User: The target is peroxiredoxin from Halomicrobium: MLDAGDPAPDFDLPRPLADGDETYRLSAAAHEAPVVVAFLGADESGTALLRDLAAVDWSRSIDRLSVLGVGIADLDTVEALATDLDLPFPLLADPNAFFAERYDALAETPDGWRPRRALFVVDRSCRFQFAWRAEDPAADPPIDDVLGALESI

The starting minibinder is: MAEKYRLNVDAEGRYVLRKLRGEEPKWKYAIVVEEDENGNYIARLIVRNVSPEEAKEYYEDFLRVMERAMKRLGLEDKWRAESEEVND

Folding the sequences together gives this model.
């Protein structure tokens, strides 16, 4: 399991858009500024996390950062979710759950493995400063701890 | 004439195979699944511009993802893995 101080696995994932896809690479974003990375499924708990992240005033914790959402769903689902929520940050797609597996953003349930919410803070050396994974769908995301980690960079 | 698929996670969080239409985008990592004429599946990991160490880690993760996905799809006895490394 990946923890604070470990190298963050790099990824290069699409942001689906109506007129074409963009791609975002974690290491490139991290070199510019610290990155908040959020993994989520397209269910109600993932949607709620995206709304929570969109409502945060990040400028109170740090002058510059990137926020990257990673939707563990196919490209069309991620595009629709990003459009419906009008997110102020990119929502990337991990349609085969490959990077969700790397980040331990999947949980085993009686019905099989499913996406779970996860939050990470990645510093400019592309190392974790914070890692959280929801233990259940009702867990409150620790936004205050994320803000604290950003202040400590 | 093999059918090609990509592995996806649907809106309910389940692994599915979706028919591949056209060329895959040139991402750092891709999974393409081919069904041969005998109903067996070849899952191919394609990685681009990665170190040998990264390729090995990606392959190990790919195997875990595919084992879970193929078991869910009822295909656990009908598939095998391959990998391709591209430097461009």
């Amino acid at each position: 399991m990946l923890d604070a101080g470990d190298p963050a696995p790099d990824f290069d994932l699409p942001r689906p858009l109506a007129d074409g896809d963009e791609t975002y690479r974690l290491s490139a974003a991290a070199h510019e500024a610290p990155v908040v990375v959020a993994f989520l499924g397209a269910d109600e708990s993932g949607t709620a996390l995206l709304r929570d992240l969109a409502a945060v005033d990040w400028s109170r914790s740090i002058d510059r950062l990137s926020v990257l959402g990673v939707g563990i769903a196919d490209l069309d689902t991620v595009e629709a979710l990003a459009t419906d929520l009008d997110l102020p940050f990119p929502l990337l797609a991990d349609p085969n759950a490959f990077f969700a597996e790397r980040y331990d953003a999947l949980a085993e349930t009686p019905d099989g493995w499913r996406p779970r919410r996860a939050l990470f803070v990645v510093d400019r050396s592309c190392r974790f400063q914070f890692a959280w994974r929801a233990e259940d769908p009702a867990a409150d995301p620790p936004i205050d701890d994320v803000l604290g980690a950003l202040e400590s960079i | 004439m093999a059918e090609k698929y990509r592995l996806n996670v649907d809106a309910e969080g389940r692994y599915v195979l979706r028919k591949l239409r056209g060329e895959e985008p040139k991402w750092k990592y891709a999974i393409v699944v081919e069904e041969d004429e005998n109903g067996n599946y070849i899952a191919r990991l394609i990685v681009r511009n990665v170190s040998p160490e990264e390729a090995k880690e990606y392959y190990e993760d790919f195997l875990r993802v595919m084992e879970r996905a193929m078991k869910r799809l009822g295909l656990e006895d009908k598939w095998r893995a391959e990998s391709e490394e591209v430097n461009d």

Reply: All structures and binding outcomes here are computed predictions, not measurements.

User: How does R68M, in the binder's first helix, fare?

Reply: It ranks lower than the starting design, our initial reference. R68 forms a salt bridge with target E101 and lies against target W113. Methionine cannot keep that bridge, a plausible cause, though the mutant has no reliably modelled pose.

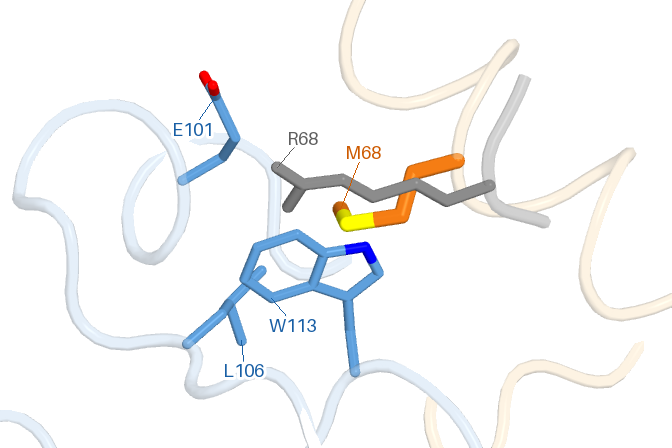
R68M near target E101, L106 and W113, with the old side chain gray, the new one orange and target residues blue. Only one of the repeated predictions is pictured each time, with dashes for its possible hydrogen bonds; only those that persist from model to model count as bonds in the text.

User: And R68V?

Reply: This also ranks lower. Its placement on the target is uncertain, but valine is short and nonpolar, so it too offers target E101 no polar partner.

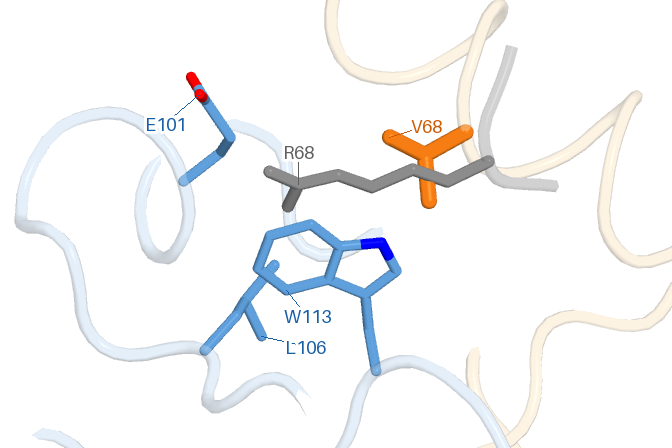
R68V beside target E101, L106 and W113.

User: What about Y15N, in the second strand?

Reply: The mutant ranks far worse. Y15 rests on target A97, and the small, polar asparagine probably cannot cover that surface as the ring does. No dependable pose emerges to confirm this.

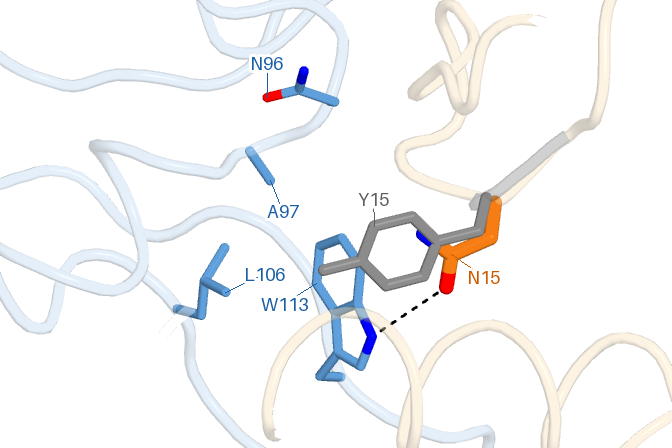
Y15N with target N96, A97, L106 and W113.

User: What if R18K, in the second strand, comes with I31R, in the third?

Reply: Together they rank far lower. In the reference, R18 pairs with the charge of target D74, and I31 touches target N96. Lysine may bridge less well, or arginine may crowd the isoleucine's site, but the modelled complex is unreliable and neither replacement is tested alone.

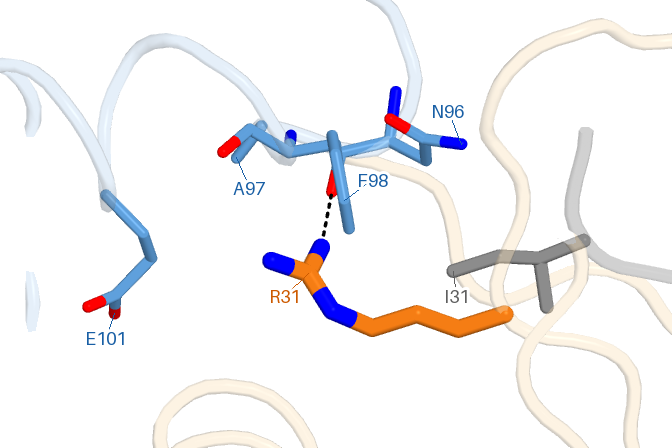
I31R near target N96, A97, F98 and E101.

User: How about R72Q, in the first helix?

Reply: It ranks far higher and becomes the reference. R72 holds a positive charge close to target R114, whereas neutral glutamine only grazes target G112, W113 and R114. The gain probably comes from relieving repulsion, since little new contact forms.

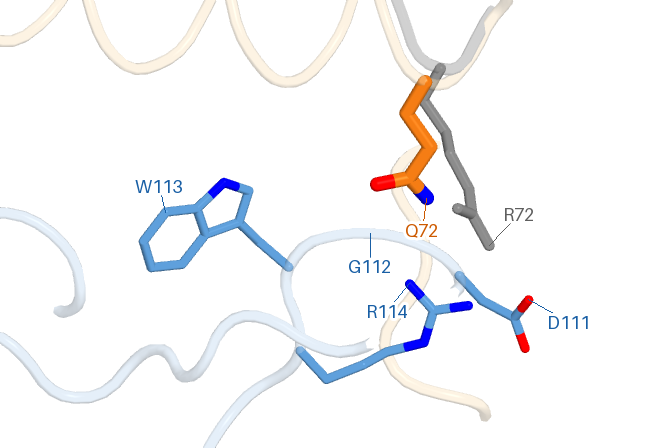
R72Q beside target D111, G112, W113 and R114.

User: What does A11V do in the loop between the first two strands?

Reply: That mutant ranks worse. A11 just brushes target A42 and T77, while valine presses against T77. Elsewhere, binder W27 gains contact with target P95, and binder Y29 trades its hydrogen bond to target N96 for one involving backbone. These changes do not clearly explain the drop.

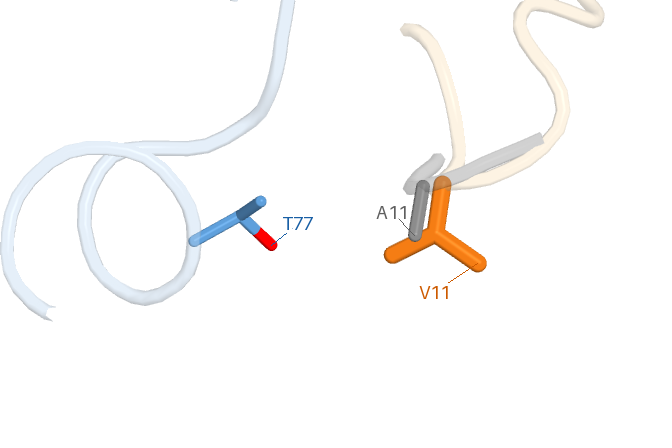
A11V next to target T77.

User: And V9Y, in the first strand?

Reply: Tyrosine ranks far worse. V9 nestles against target I72 and N96 and makes backbone-to-backbone hydrogen bonds with target D74 and P95. The ring keeps I72 and reaches target A97, L106 and P115, but the D74 bond disappears, as does the bond from binder Y29 to N96. The extra bulk seems to disturb the strand's fit, despite a new backbone hydrogen bond between binder E12 and target R114.

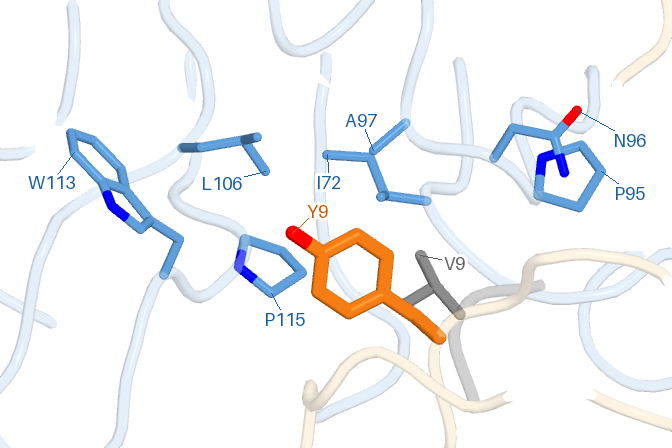
V9Y among target I72, P95, N96, A97, L106 and P115.

User: How does R68V fare with Q72 in place?

Reply: It ranks far lower than the reference. Valine still touches target W113 but loses the salt bridge to target E101, which now has the like-charged binder D61 nearby. Binder Y29 also alters its hydrogen bonding to target N96. Contact with W113 alone appears insufficient at this position.

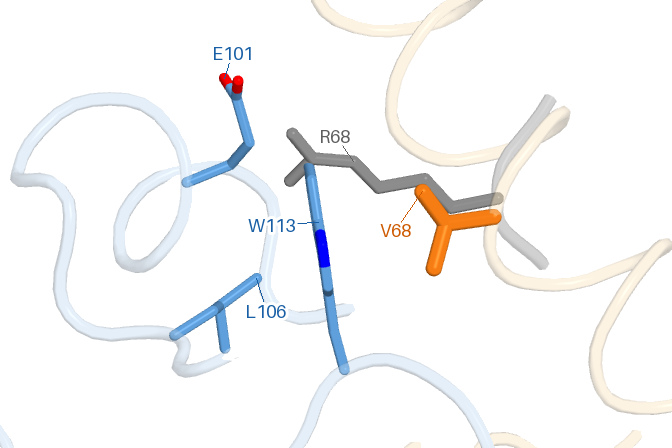
R68V with target E101, L106 and W113.

User: What happens with Y15Q?

Reply: The design ranks lower. Glutamine only skims target N96 and A97, and binder V9 shifts its contact from N96 to target A73. With both amides falling short of tyrosine, the broad ring over A97 probably matters.

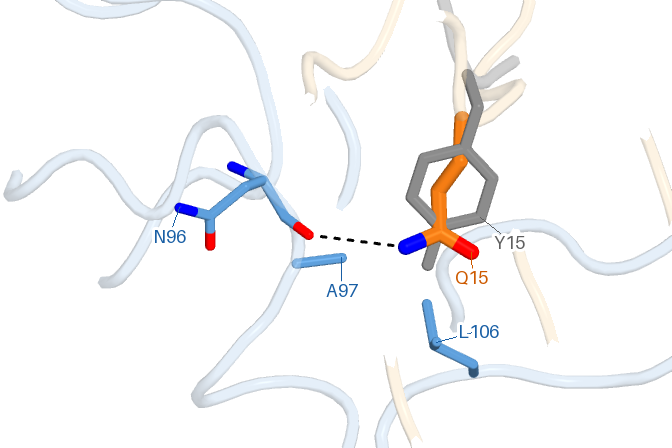
Y15Q near target N96, A97 and L106.

User: What about N8D, in the first strand, with E24P, in a loop?

Reply: The pair ranks better, and both enter the reference. D8 lies against target D74 as N8 does, now with a seemingly unfavorable like charge. Binder position 24 has no lasting target contact before or after. Binder W27 gains target T23 and P95, and binder V9 gains target A73, while binder I31 leaves target N96. Proline may stiffen the loop near W27, but neither replacement can be credited separately.

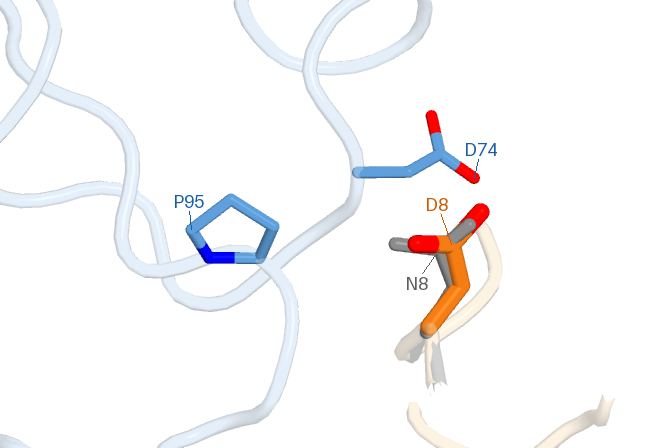
N8D beside target D74 and P95.

User: How does the loop replacement W27E do?

Reply: It ranks worse. Tryptophan spreads across target P14, T23, L75 and P95, whereas glutamate hardly reaches L75. Binder Y29 also loses its hydrogen bond to target N96. Uncovering this largely nonpolar patch likely costs more than a new salt bridge between binder K28 and target D12 returns.

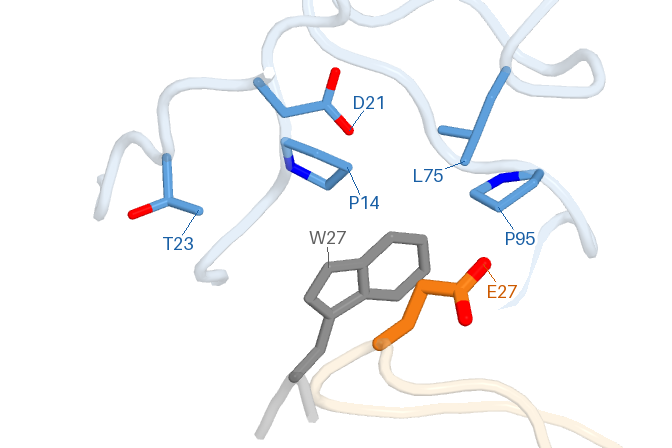
W27E with target P14, D21, T23, L75 and P95.

User: And D61T, in the first helix?

Reply: This one ranks higher and is carried forward as the reference. D61 contacts target F98 and R102, forming a salt bridge with the latter. Threonine gives up the bridge but touches both residues and adds target E101. A neutral side chain may suit a spot between an aromatic ring and an acid better than a negative one.

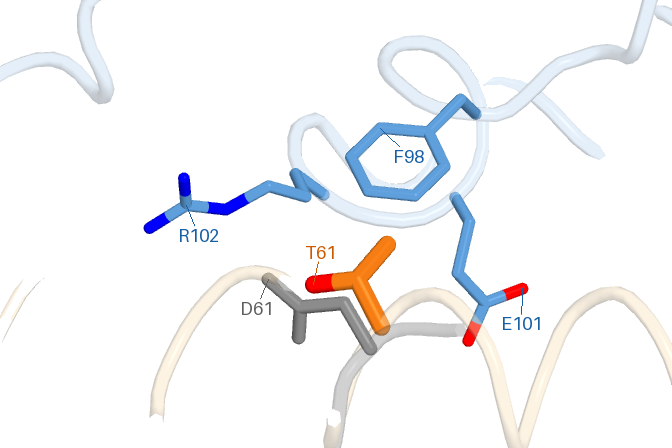
D61T against target F98, E101 and R102.

User: What does E57Q do, a turn earlier in that helix?

Reply: The ranking is essentially unchanged, so E57 stays. Its salt bridge to target R102 gives way to a glancing contact, suggesting that this bridge adds little to predicted binding.

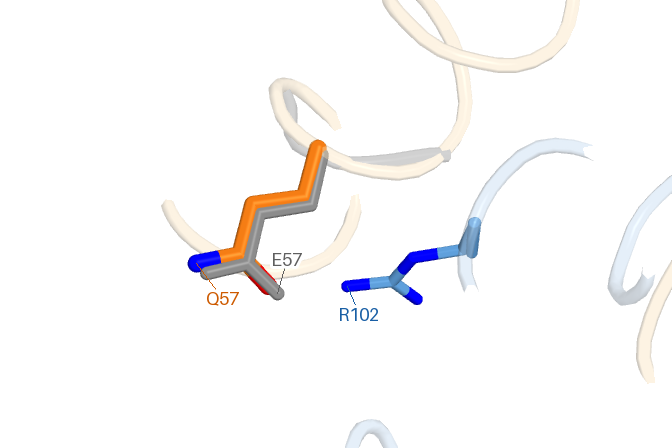
E57Q next to target R102.

User: How about R68N?

Reply: It ranks about level with the reference and is not kept. Asparagine replaces the salt bridge with hydrogen bonds to target E101 and W113, and still leans on W113. A positive charge seems dispensable here if a polar link to E101 remains.

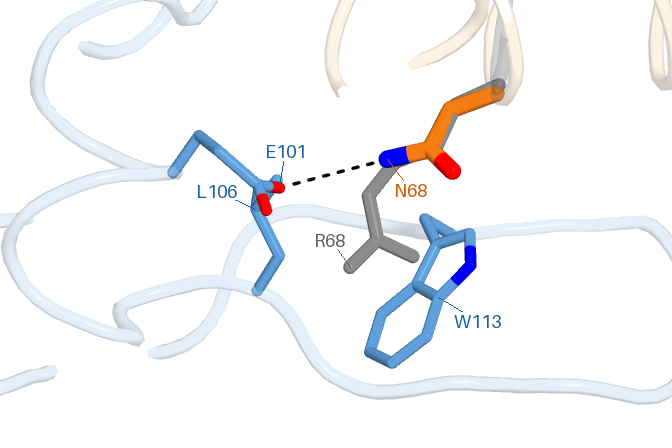
R68N near target E101, L106 and W113.

User: And R68Y?

Reply: Again the rank is about the same, and R68 stays. Tyrosine hydrogen-bonds to target E101 and lies along E101, L106 and W113, while binder V9 regains target I72. This fits a preference for an E101 partner, although methionine and valine are compared in earlier backgrounds that still contain D61.

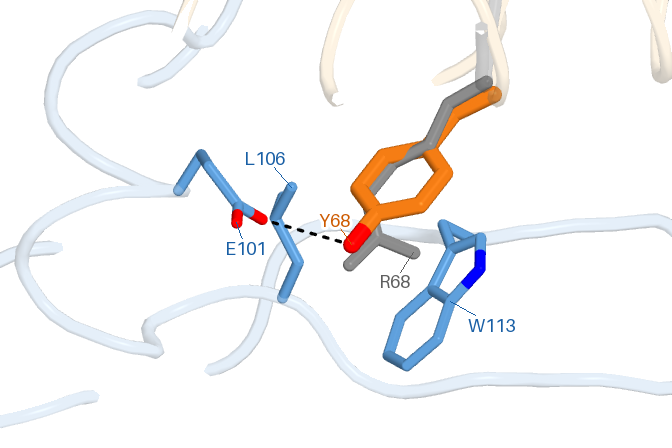
R68Y beside target E101, L106 and W113.

User: What comes of W27Y?

Reply: It roughly ties with the reference, which keeps W27. Tyrosine holds on to target P14 and T23, loses target L75 and P95, and adds a hydrogen bond to target D21. That bond may compensate for the smaller ring.

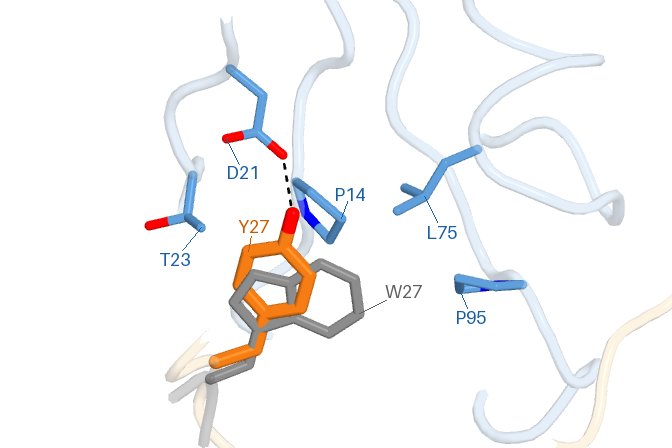
W27Y among target P14, D21, T23, L75 and P95.

User: What if G13Y, in the second strand, is combined with W27I?

Reply: The combination ranks lower. G13 scarcely meets the target, while tyrosine contacts target G41, D43, R114 and P115 and hydrogen-bonds to D43 and the backbone of A42 and D43. Isoleucine touches target D12 and T23 but gives up P14, L75 and P95. Binder Y15 also swaps target A97 for W113, and binder R14 leaves target R114. The lost packing may outweigh the additions, though the effects of the two replacements cannot be separated.

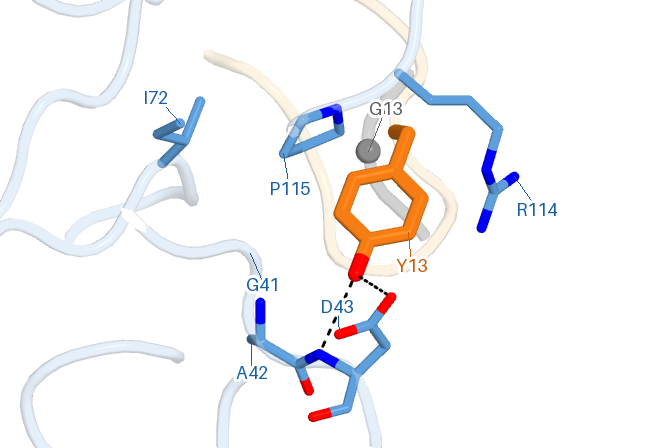
G13Y with target G41, A42, D43, I72, R114 and P115.

User: Which design ranks highest overall?

Reply: The one carrying N8D, E24P, D61T and R72Q, which ranks far better than the start and has a confidently predicted interface. Its sequence is: MAEKYRLDVDAEGRYVLRKLRGEPPKWKYAIVVEEDENGNYIARLIVRNVSPEEAKEYYETFLRVMERAMKQLGLEDKWRAESEEVND

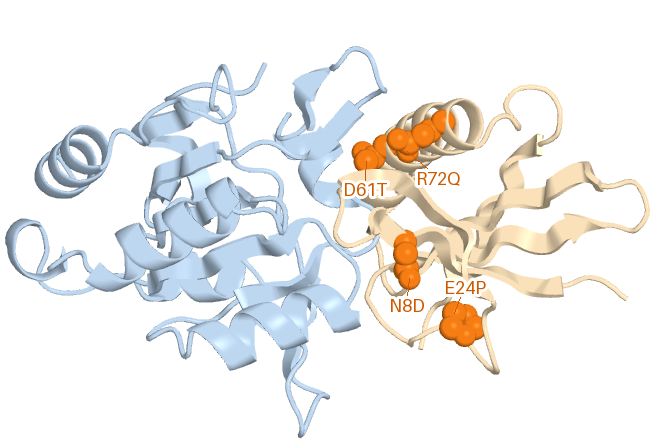
The whole final complex, with the target pale blue, the binder pale orange and side chains that differ from the start as orange spheres.

User: What does this target want from a binder?

Reply: The predictions favor a compact residue such as valine at binder position 9, with backbone bonds to target D74 and P95, and tyrosine at 15 over target A97. They favor an aromatic ring at 27, tryptophan or tyrosine, on target P14 and T23. Binder Y29 and Y58 cover target F98 and F99, and binder R18 pairs with target D74, though none is varied alone.

Along the binder's helix, they favor neutral residues at 61 and 72, here threonine and glutamine. Position 68 does best with a side chain that bonds to target E101 while touching W113, as arginine, asparagine and tyrosine do. The charge at 57 appears optional.

They argue against a bulky ring at 9, valine at 11, amides at 15, glutamate at 27, purely nonpolar side chains at 68, and a positive charge at 72 facing target R114.